Researcher: A loop proline sits beside helical side chains, some greasy and some charged, at this site on a CARD domain-containing protein from Aldrovandia affinis. The binder is a nanobody, numbered sequentially rather than by an antibody scheme.

Target: MAAMGDPEEKASTHSYMVDGKHFVDQNQVQLKERVKLVKPILDRLLEKDILVPEMYDTIEVEKTSYNQMRCLLHKVIFPGSNKVKDEFCRILEEKESNLMRELRGLKYNQVSLQESAESGETPGARKLGME

Starting binder: QVKLQESGGGLVQPGESLTLSCAVSVRDFYLLRMGWYRQAPGKQREMVASIFNRATIEYLDSVKGRFTVSRDNTKNTVKLQMNSLKPEDTAIYYCNARDYGFDETIDYWGQGTQVTVSS

Backbone model:
């Protein structure tokens, strides 16, 4: 049986949506207040063509991490698609892993059924059910 | 103030190509999400293509593979390359600029340019 490319690779997109609203939209205040490693995030966004050089410079000159994140979210991320927001979340998992682990715990407590996945997915054991 | 001026519309035969251009008068063009919308007689205006950056480009399903949107942030222009035109592409095409503010989102519109594909 030839295995086709795994269509389940998009499960990470599903993991960042909660009640029809993206994780980034739900947590924007916490992201503004607590993300400190802004420049490494900007570098990755530039690499992915999500951020244009003019905007990189505009964000970088902001004097605080709060204002850098505010500018990044409002001028780059919120205008983007859910695909862009997913990629931003993947970069946050890499660069602010402890913050992301904490925020994903806080956001899933109300729907808390399976807050066990560190990647933000619904718990994988049942996800891989029989087809 | 943001001002938009479309050009490039006209009458073409089926299968031909046309390039629409939109010149945008604004200080910080890279902040705007640009788009092309169209409205045929008796129909609602529909999004044809939008572009914010290279990672954020969207197309109406019926034009995918035929139309390409692009922008030049040094010249403050956005273009719509329309290939393999069909009679159903006949419409007035509008340039749109969307400014995402901290408190509100503002849309700016051009006057529109007619594209007619003869049947």
């Amino acid at each position: 049986m030839a295995a086709m490319g795994d269509p389940e690779e998009k499960a990470s997109t599903h993991s960042y949506m909660v009640d029809g609203k993206h994780f980034v939209d739900q947590n924007q205040v916490q992201l503004k207040e607590r993300v400190k490693l802004v420049k490494p995030i900007l570098d990755r966004l530039l690499e992915k063509d999500i951020l244009v050089p003019e905007m990189y410079d505009t964000i970088e000159v902001e004097k605080t991490s709060y204002n850098q994140m505010r500018c990044l979210l409002h001028k780059v991320i919120f205008p983007g698609s859910n695909k862009v927001k997913d990629e931003f979340c993947r970069i946050l998992e890499e660069k602010e892993s402890n913050l992301m682990r904490e925020l994903r715990g806080l956001k899933y407590n109300q729907v808390s059924l399976q807050e066990s996945a560190e990647s933000g997915e619904t718990p994988g054991a049942r996800k891989l059910g029989m087809e | 103030q943001v001002k938009l001026q479309e050009s490039g519309g006209g009458l073409v035969q089926p299968g031909e190509s046309l390039t629409l251009s939109c010149a945008v008068s604004v200080r910080d063009f890279y902040l705007l999400r640009m788009g092309w919308y169209r409205q045929a007689p008796g129909k609602q205006r529909e999004m044809v293509a939008s572009i914010f950056n290279r990672a954020t480009i969207e197309y109406l399903d019926s034009v995918k593979g035929r139309f390409t949107v692009s922008r030049d942030n040094t010249k403050n222009t956005v273009k719509l390359q329309m290939n393999s035109l069909k009679p159903e592409d006949t419409a007035i095409y509008y340039c749109n600029a969307r400014d995402y503010g901290f408190d509100e989102t503002i849309d700016y519109w051009g006057q529109g340019t007619q594209v007619t594909v003869s049947s």

Modeller: That proline is the target's Pro79. Every structure and binding change here is computed, not measured.

Researcher: In CDR3, binder Tyr100 rests on Pro79, and its backbone hydrogen-bonds to target Lys75. Does Y100H improve binding?

Modeller: No, predicted binding is worse. Histidine has no reliable placement; perhaps its smaller, more polar ring covers the proline poorly.

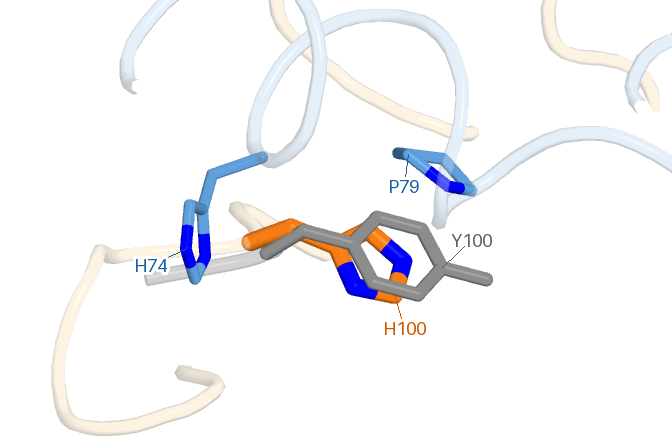
Y100H near target His74 and Pro79, with the old side chain gray, the new orange and target residues blue. These views use one predicted model apiece and draw its polar contacts as dashes; a bond that most other predictions lack is treated as absent in the text.

Researcher: In CDR1, binder Tyr30 lies against target Glu54 and Met55 and hydrogen-bonds to Thr58. Does Y30S reduce affinity?

Modeller: Yes, predicted affinity falls sharply. The pose is uncertain, but serine probably cannot replace the ring's packing.

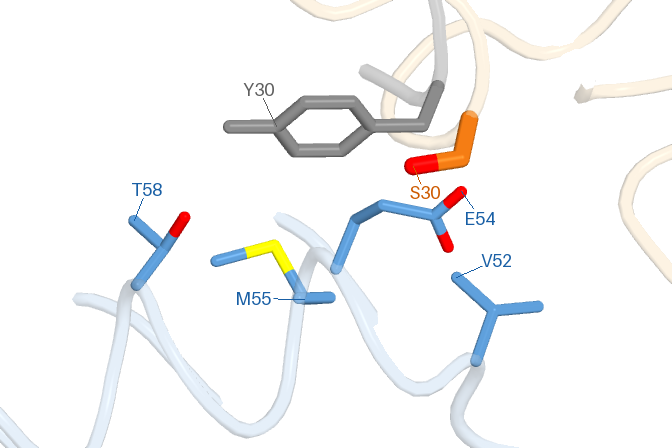
Y30S near target Val52, Glu54, Met55 and Thr58.

Researcher: Binder Arg33 grazes target Pro79. Does R33K, with Y30F at that same tyrosine, make the binder stickier?

Modeller: Yes, it is predicted stickier and becomes the baseline. Phe30 keeps the packing without the Thr58 bond, while Lys33 hydrogen-bonds to Pro79's backbone. The hydroxyl seems dispensable, though neither swap can take sole credit.

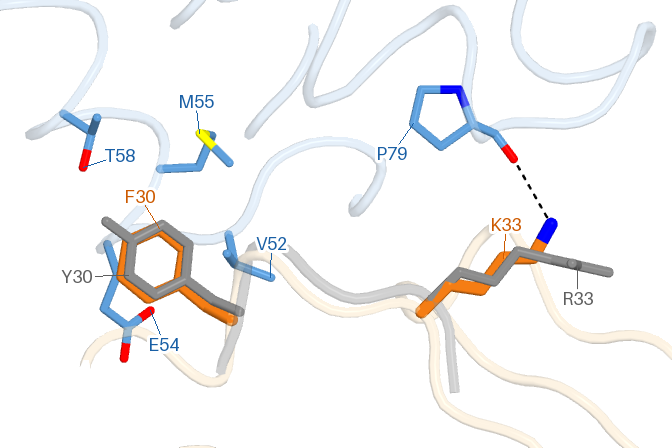
Y30F and R33K near target Val52, Glu54, Met55, Thr58 and Pro79.

Researcher: Binder Leu31 touches target Met55, and Tyr100 still meets Lys75 and Pro79. Would L31Y with Y100R strengthen the grip?

Modeller: No, the modelled grip weakens greatly, and neither residue settles clearly. Crowding at 31 or losing the ring at 100 could be responsible.

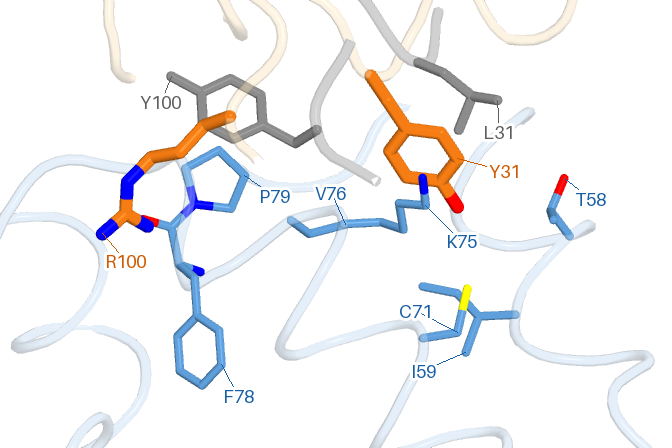
L31Y and Y100R near target Thr58, Lys75, Phe78 and Pro79.

Researcher: In CDR2, binder Ala55 touches target Ile50. Does A55L, with Y100W at the tyrosine on Pro79, outperform the baseline?

Modeller: Yes, it outperforms in prediction, and both swaps stay. Leu55 reaches target Ile50, Lys83 and Val84, and its backbone bonds to Ser81. Trp100 keeps tyrosine's contacts. Binder Arg54 and Thr56 gain hydrogen bonds to the target backbone at Lys48 and Ser81, respectively. Leucine plausibly fills spare room, but its effect isn't isolated.

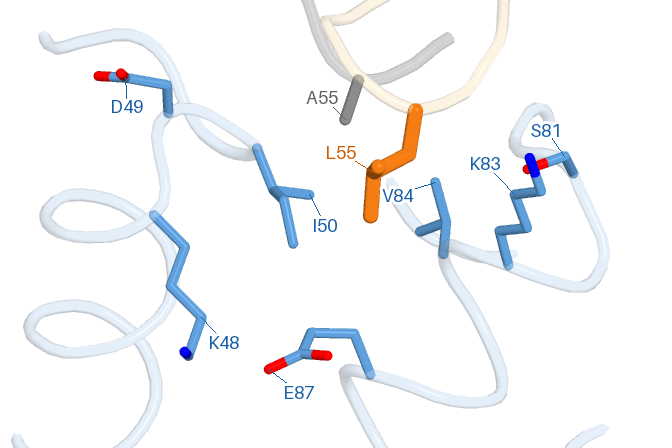
A55L near target Ile50, Ser81, Lys83 and Val84.

Researcher: Binder Phe52 presses against target Val76 and Pro79. Is complex formation favoured or disfavoured by F52I?

Modeller: Strongly disfavoured, the model predicts. No dependable pose emerges; branched isoleucine may fit badly where a flat ring lies.

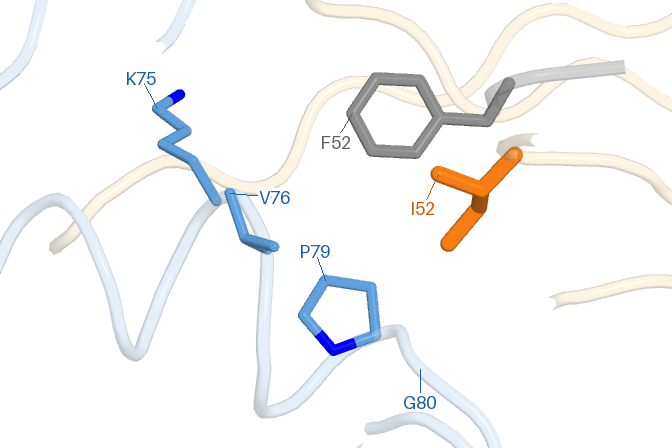
F52I near target Lys75, Val76, Pro79 and Gly80.

Researcher: Does replacing that ring through F52L improve binding?

Modeller: No, predicted binding is far worse. Leucine only brushes target Lys75, Val76 and Pro79. Binder Arg54 gains a salt bridge to target Asp49, but Leu55 loses Lys83 and Val84, and Thr56 its Ser81 bond. Greasiness alone seems insufficient.

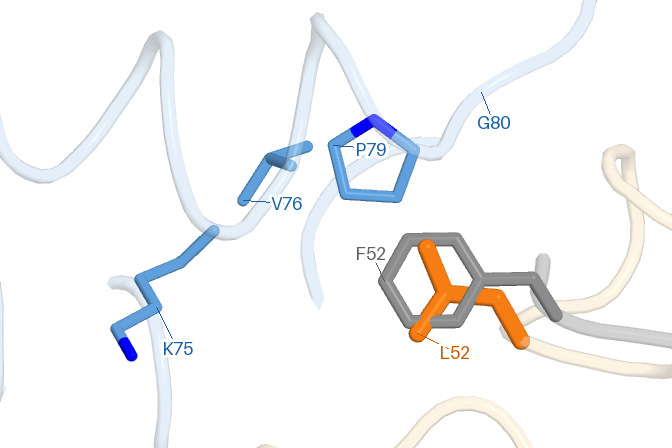
F52L near target Lys75, Val76, Pro79 and Gly80.

Researcher: Binder Phe102 lies along target Arg70, Cys71, His74 and Lys75. Does F102E reduce affinity?

Modeller: Yes, computed affinity drops. Glutamate forms a salt bridge with Arg70 and keeps His74, but leaves Cys71 and Lys75. Charge pairing apparently doesn't repay the lost packing.

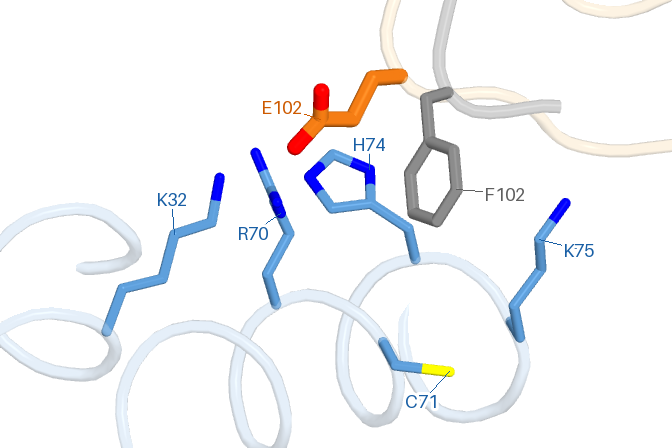
F102E near target Arg70, Cys71, His74 and Lys75.

Researcher: Binder Phe52 covers target Val76 and Pro79, while Leu55 meets Ile50, Ser81, Lys83 and Val84. Is F52W with L55I stickier?

Modeller: No, it is predicted much less sticky. Trp52 adds target Lys75, but Ile55 keeps only Ile50. Binder Thr56 loses target Gly80 and Ser81, and Arg54 trades its Lys48 bond for an Asp49 salt bridge. Either new shape might displace CDR2.

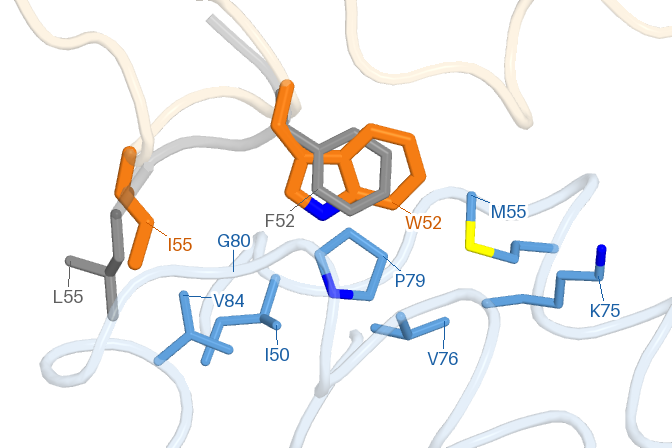
F52W and L55I near target Ile50, Lys75, Val76, Pro79 and Val84.

Researcher: Binder Thr105 has no lasting target contact. Would T105I strengthen the grip?

Modeller: Yes, the modelled grip strengthens, and this becomes the baseline. Isoleucine makes no steady contact either, so the contacts don't explain it.

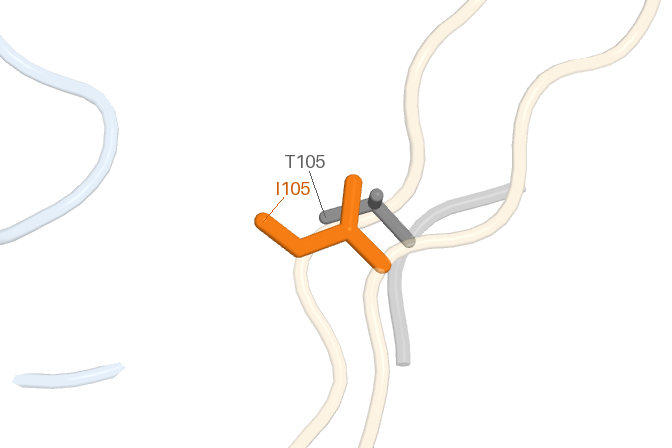
T105I, with no target residue close enough to draw.

Researcher: Binder Phe30 now sits against target Val52, Glu54 and Met55. Does F30G outperform the baseline?

Modeller: No, it is predicted to underperform badly. Glycine only skims Val52, although binder Leu31 picks up Glu54. As in the serine trial, lost ring packing is the likely cost.

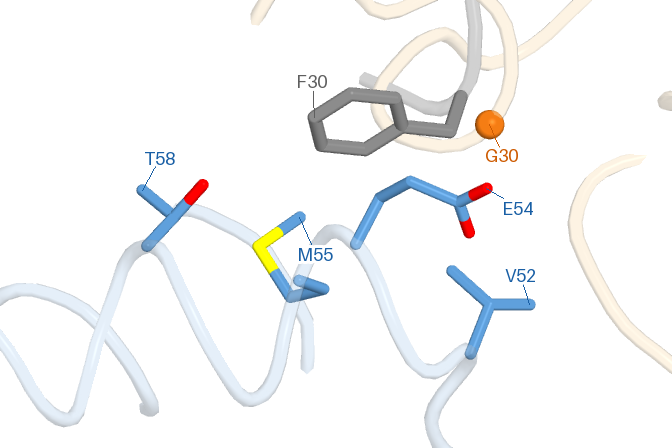
F30G near target Val52, Glu54, Met55 and Thr58.

Researcher: Binder Asn53 hydrogen-bonds to target Ile50's backbone. Does N53L favour or disfavour the complex?

Modeller: It heavily disfavours it in the prediction. Leucine cannot make that bond and meets target Val52 instead. Binder Arg54 also gains Val52, which Phe30 loses, and Leu55 gains target Asp49. The bonds to target Lys48 and Ser81 disappear, suggesting asparagine keeps the loop aligned.

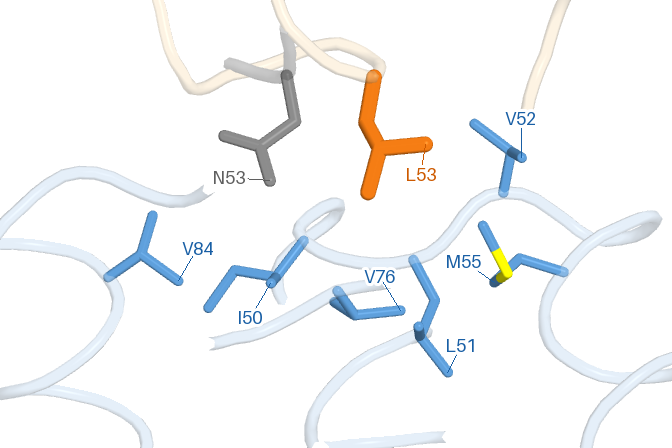
N53L near target Ile50, Leu51 and Val52.

Researcher: Binder Phe30 covers target Val52, Glu54 and Met55, and Lys33 bonds to Pro79's backbone. Does F30R with K33R bind better?

Modeller: No, expected binding is far worse, with neither arginine reliably placed. Nearby Glu54 apparently isn't enough to rescue the pair, though the swaps' effects can't be separated.

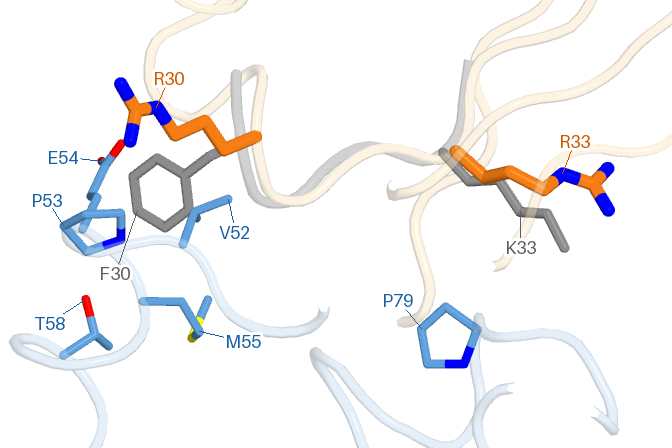
F30R and K33R near target Val52, Glu54, Met55 and Pro79.

Researcher: Binder Arg98 makes no consistent target contact. Does R98E reduce affinity?

Modeller: No, it raises predicted affinity and joins the baseline. Glu98 also lacks steady contact, and binder Asp99 loses a salt bridge to target Lys75, so the contacts leave this gain unexplained.

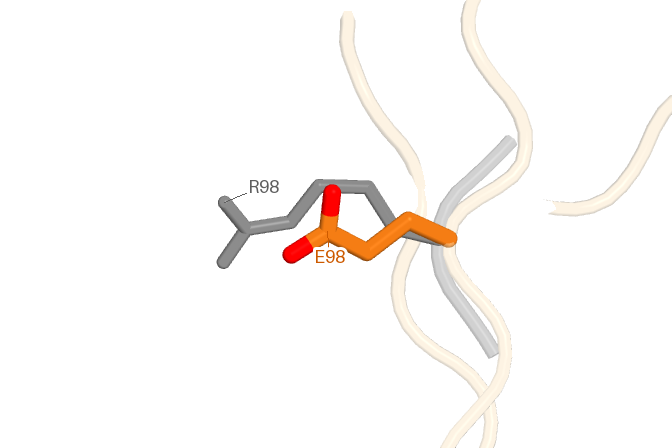
R98E, with no target residue close enough to draw.

Researcher: Binder Leu55 nestles against target Ile50, Lys83 and Val84, and Trp100 now against Phe78 and Pro79. Is L55H with W100V stickier?

Modeller: No, far less sticky, by prediction. His55 bonds to target Lys48's backbone and touches Asp49 and Ile50, but loses Lys83 and Val84, while binder Arg54 loses its Lys48 bond. Both swapped residues keep their backbone bonds, yet Val100 loses the ring's packing. Reduced nonpolar contact at either position could explain it.

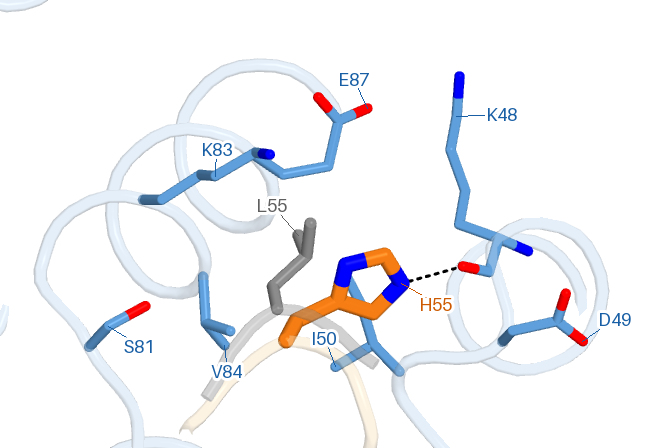
L55H near target Lys48, Asp49, Ile50, Lys83 and Val84.

Researcher: Binder Phe30 and Leu31 share target Met55, with Phe30 also on Val52 and Glu54. Would F30L with L31E strengthen the grip?

Modeller: No, the computed grip weakens. Leu30 loses Met55, while Glu31 keeps it and forms a salt bridge with target Lys75. Again, a charge pair may not offset a missing ring.

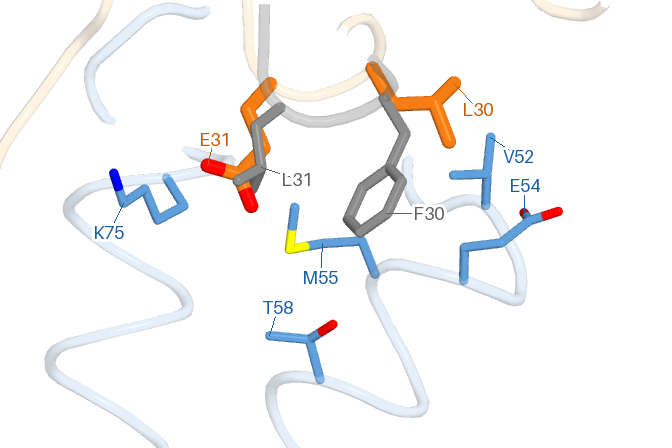
F30L and L31E near target Val52, Glu54, Met55 and Lys75.

Researcher: Which design is best overall?

Modeller: The one carrying Y30F, R33K, A55L, R98E, Y100W and T105I. It is predicted to bind far better than the start, with a confidently modelled interface.

Final binder: QVKLQESGGGLVQPGESLTLSCAVSVRDFFLLKMGWYRQAPGKQREMVASIFNRLTIEYLDSVKGRFTVSRDNTKNTVKLQMNSLKPEDTAIYYCNAEDWGFDEIIDYWGQGTQVTVSS

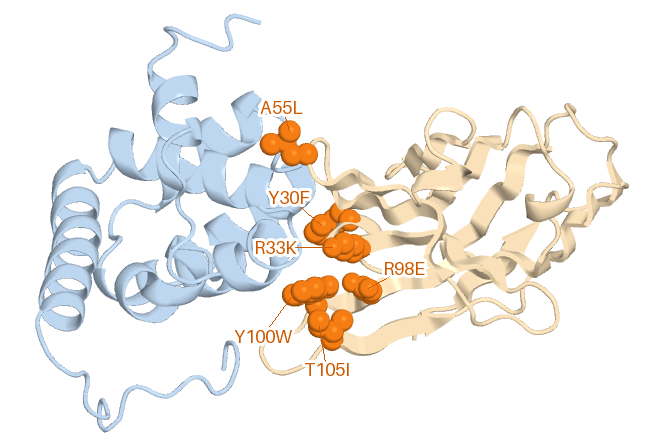
The final complex, with the target pale blue, the binder pale orange and side chains that differ from the start as orange spheres.

Researcher: What does this target want from a binder?

Modeller: The predictions favour well-fitted rings: binder Phe30 on target Val52, Glu54 and Met55; Phe52 on Val76 and Pro79; a large aromatic at 100 over Pro79; and Phe102 along Arg70, His74 and Lys75. They also favour hydrogen bonds to the target's backbone from binder Lys33, Asn53, Arg54 and Thr56, and leucines at 31 and 55, although the choices at 31, 33 and 55 rest on paired swaps. Binder Glu98 and Ile105 help for unexplained reasons. The predictions argue against shrinking the rings, trading them for charges, or replacing Asn53 with a greasy side chain.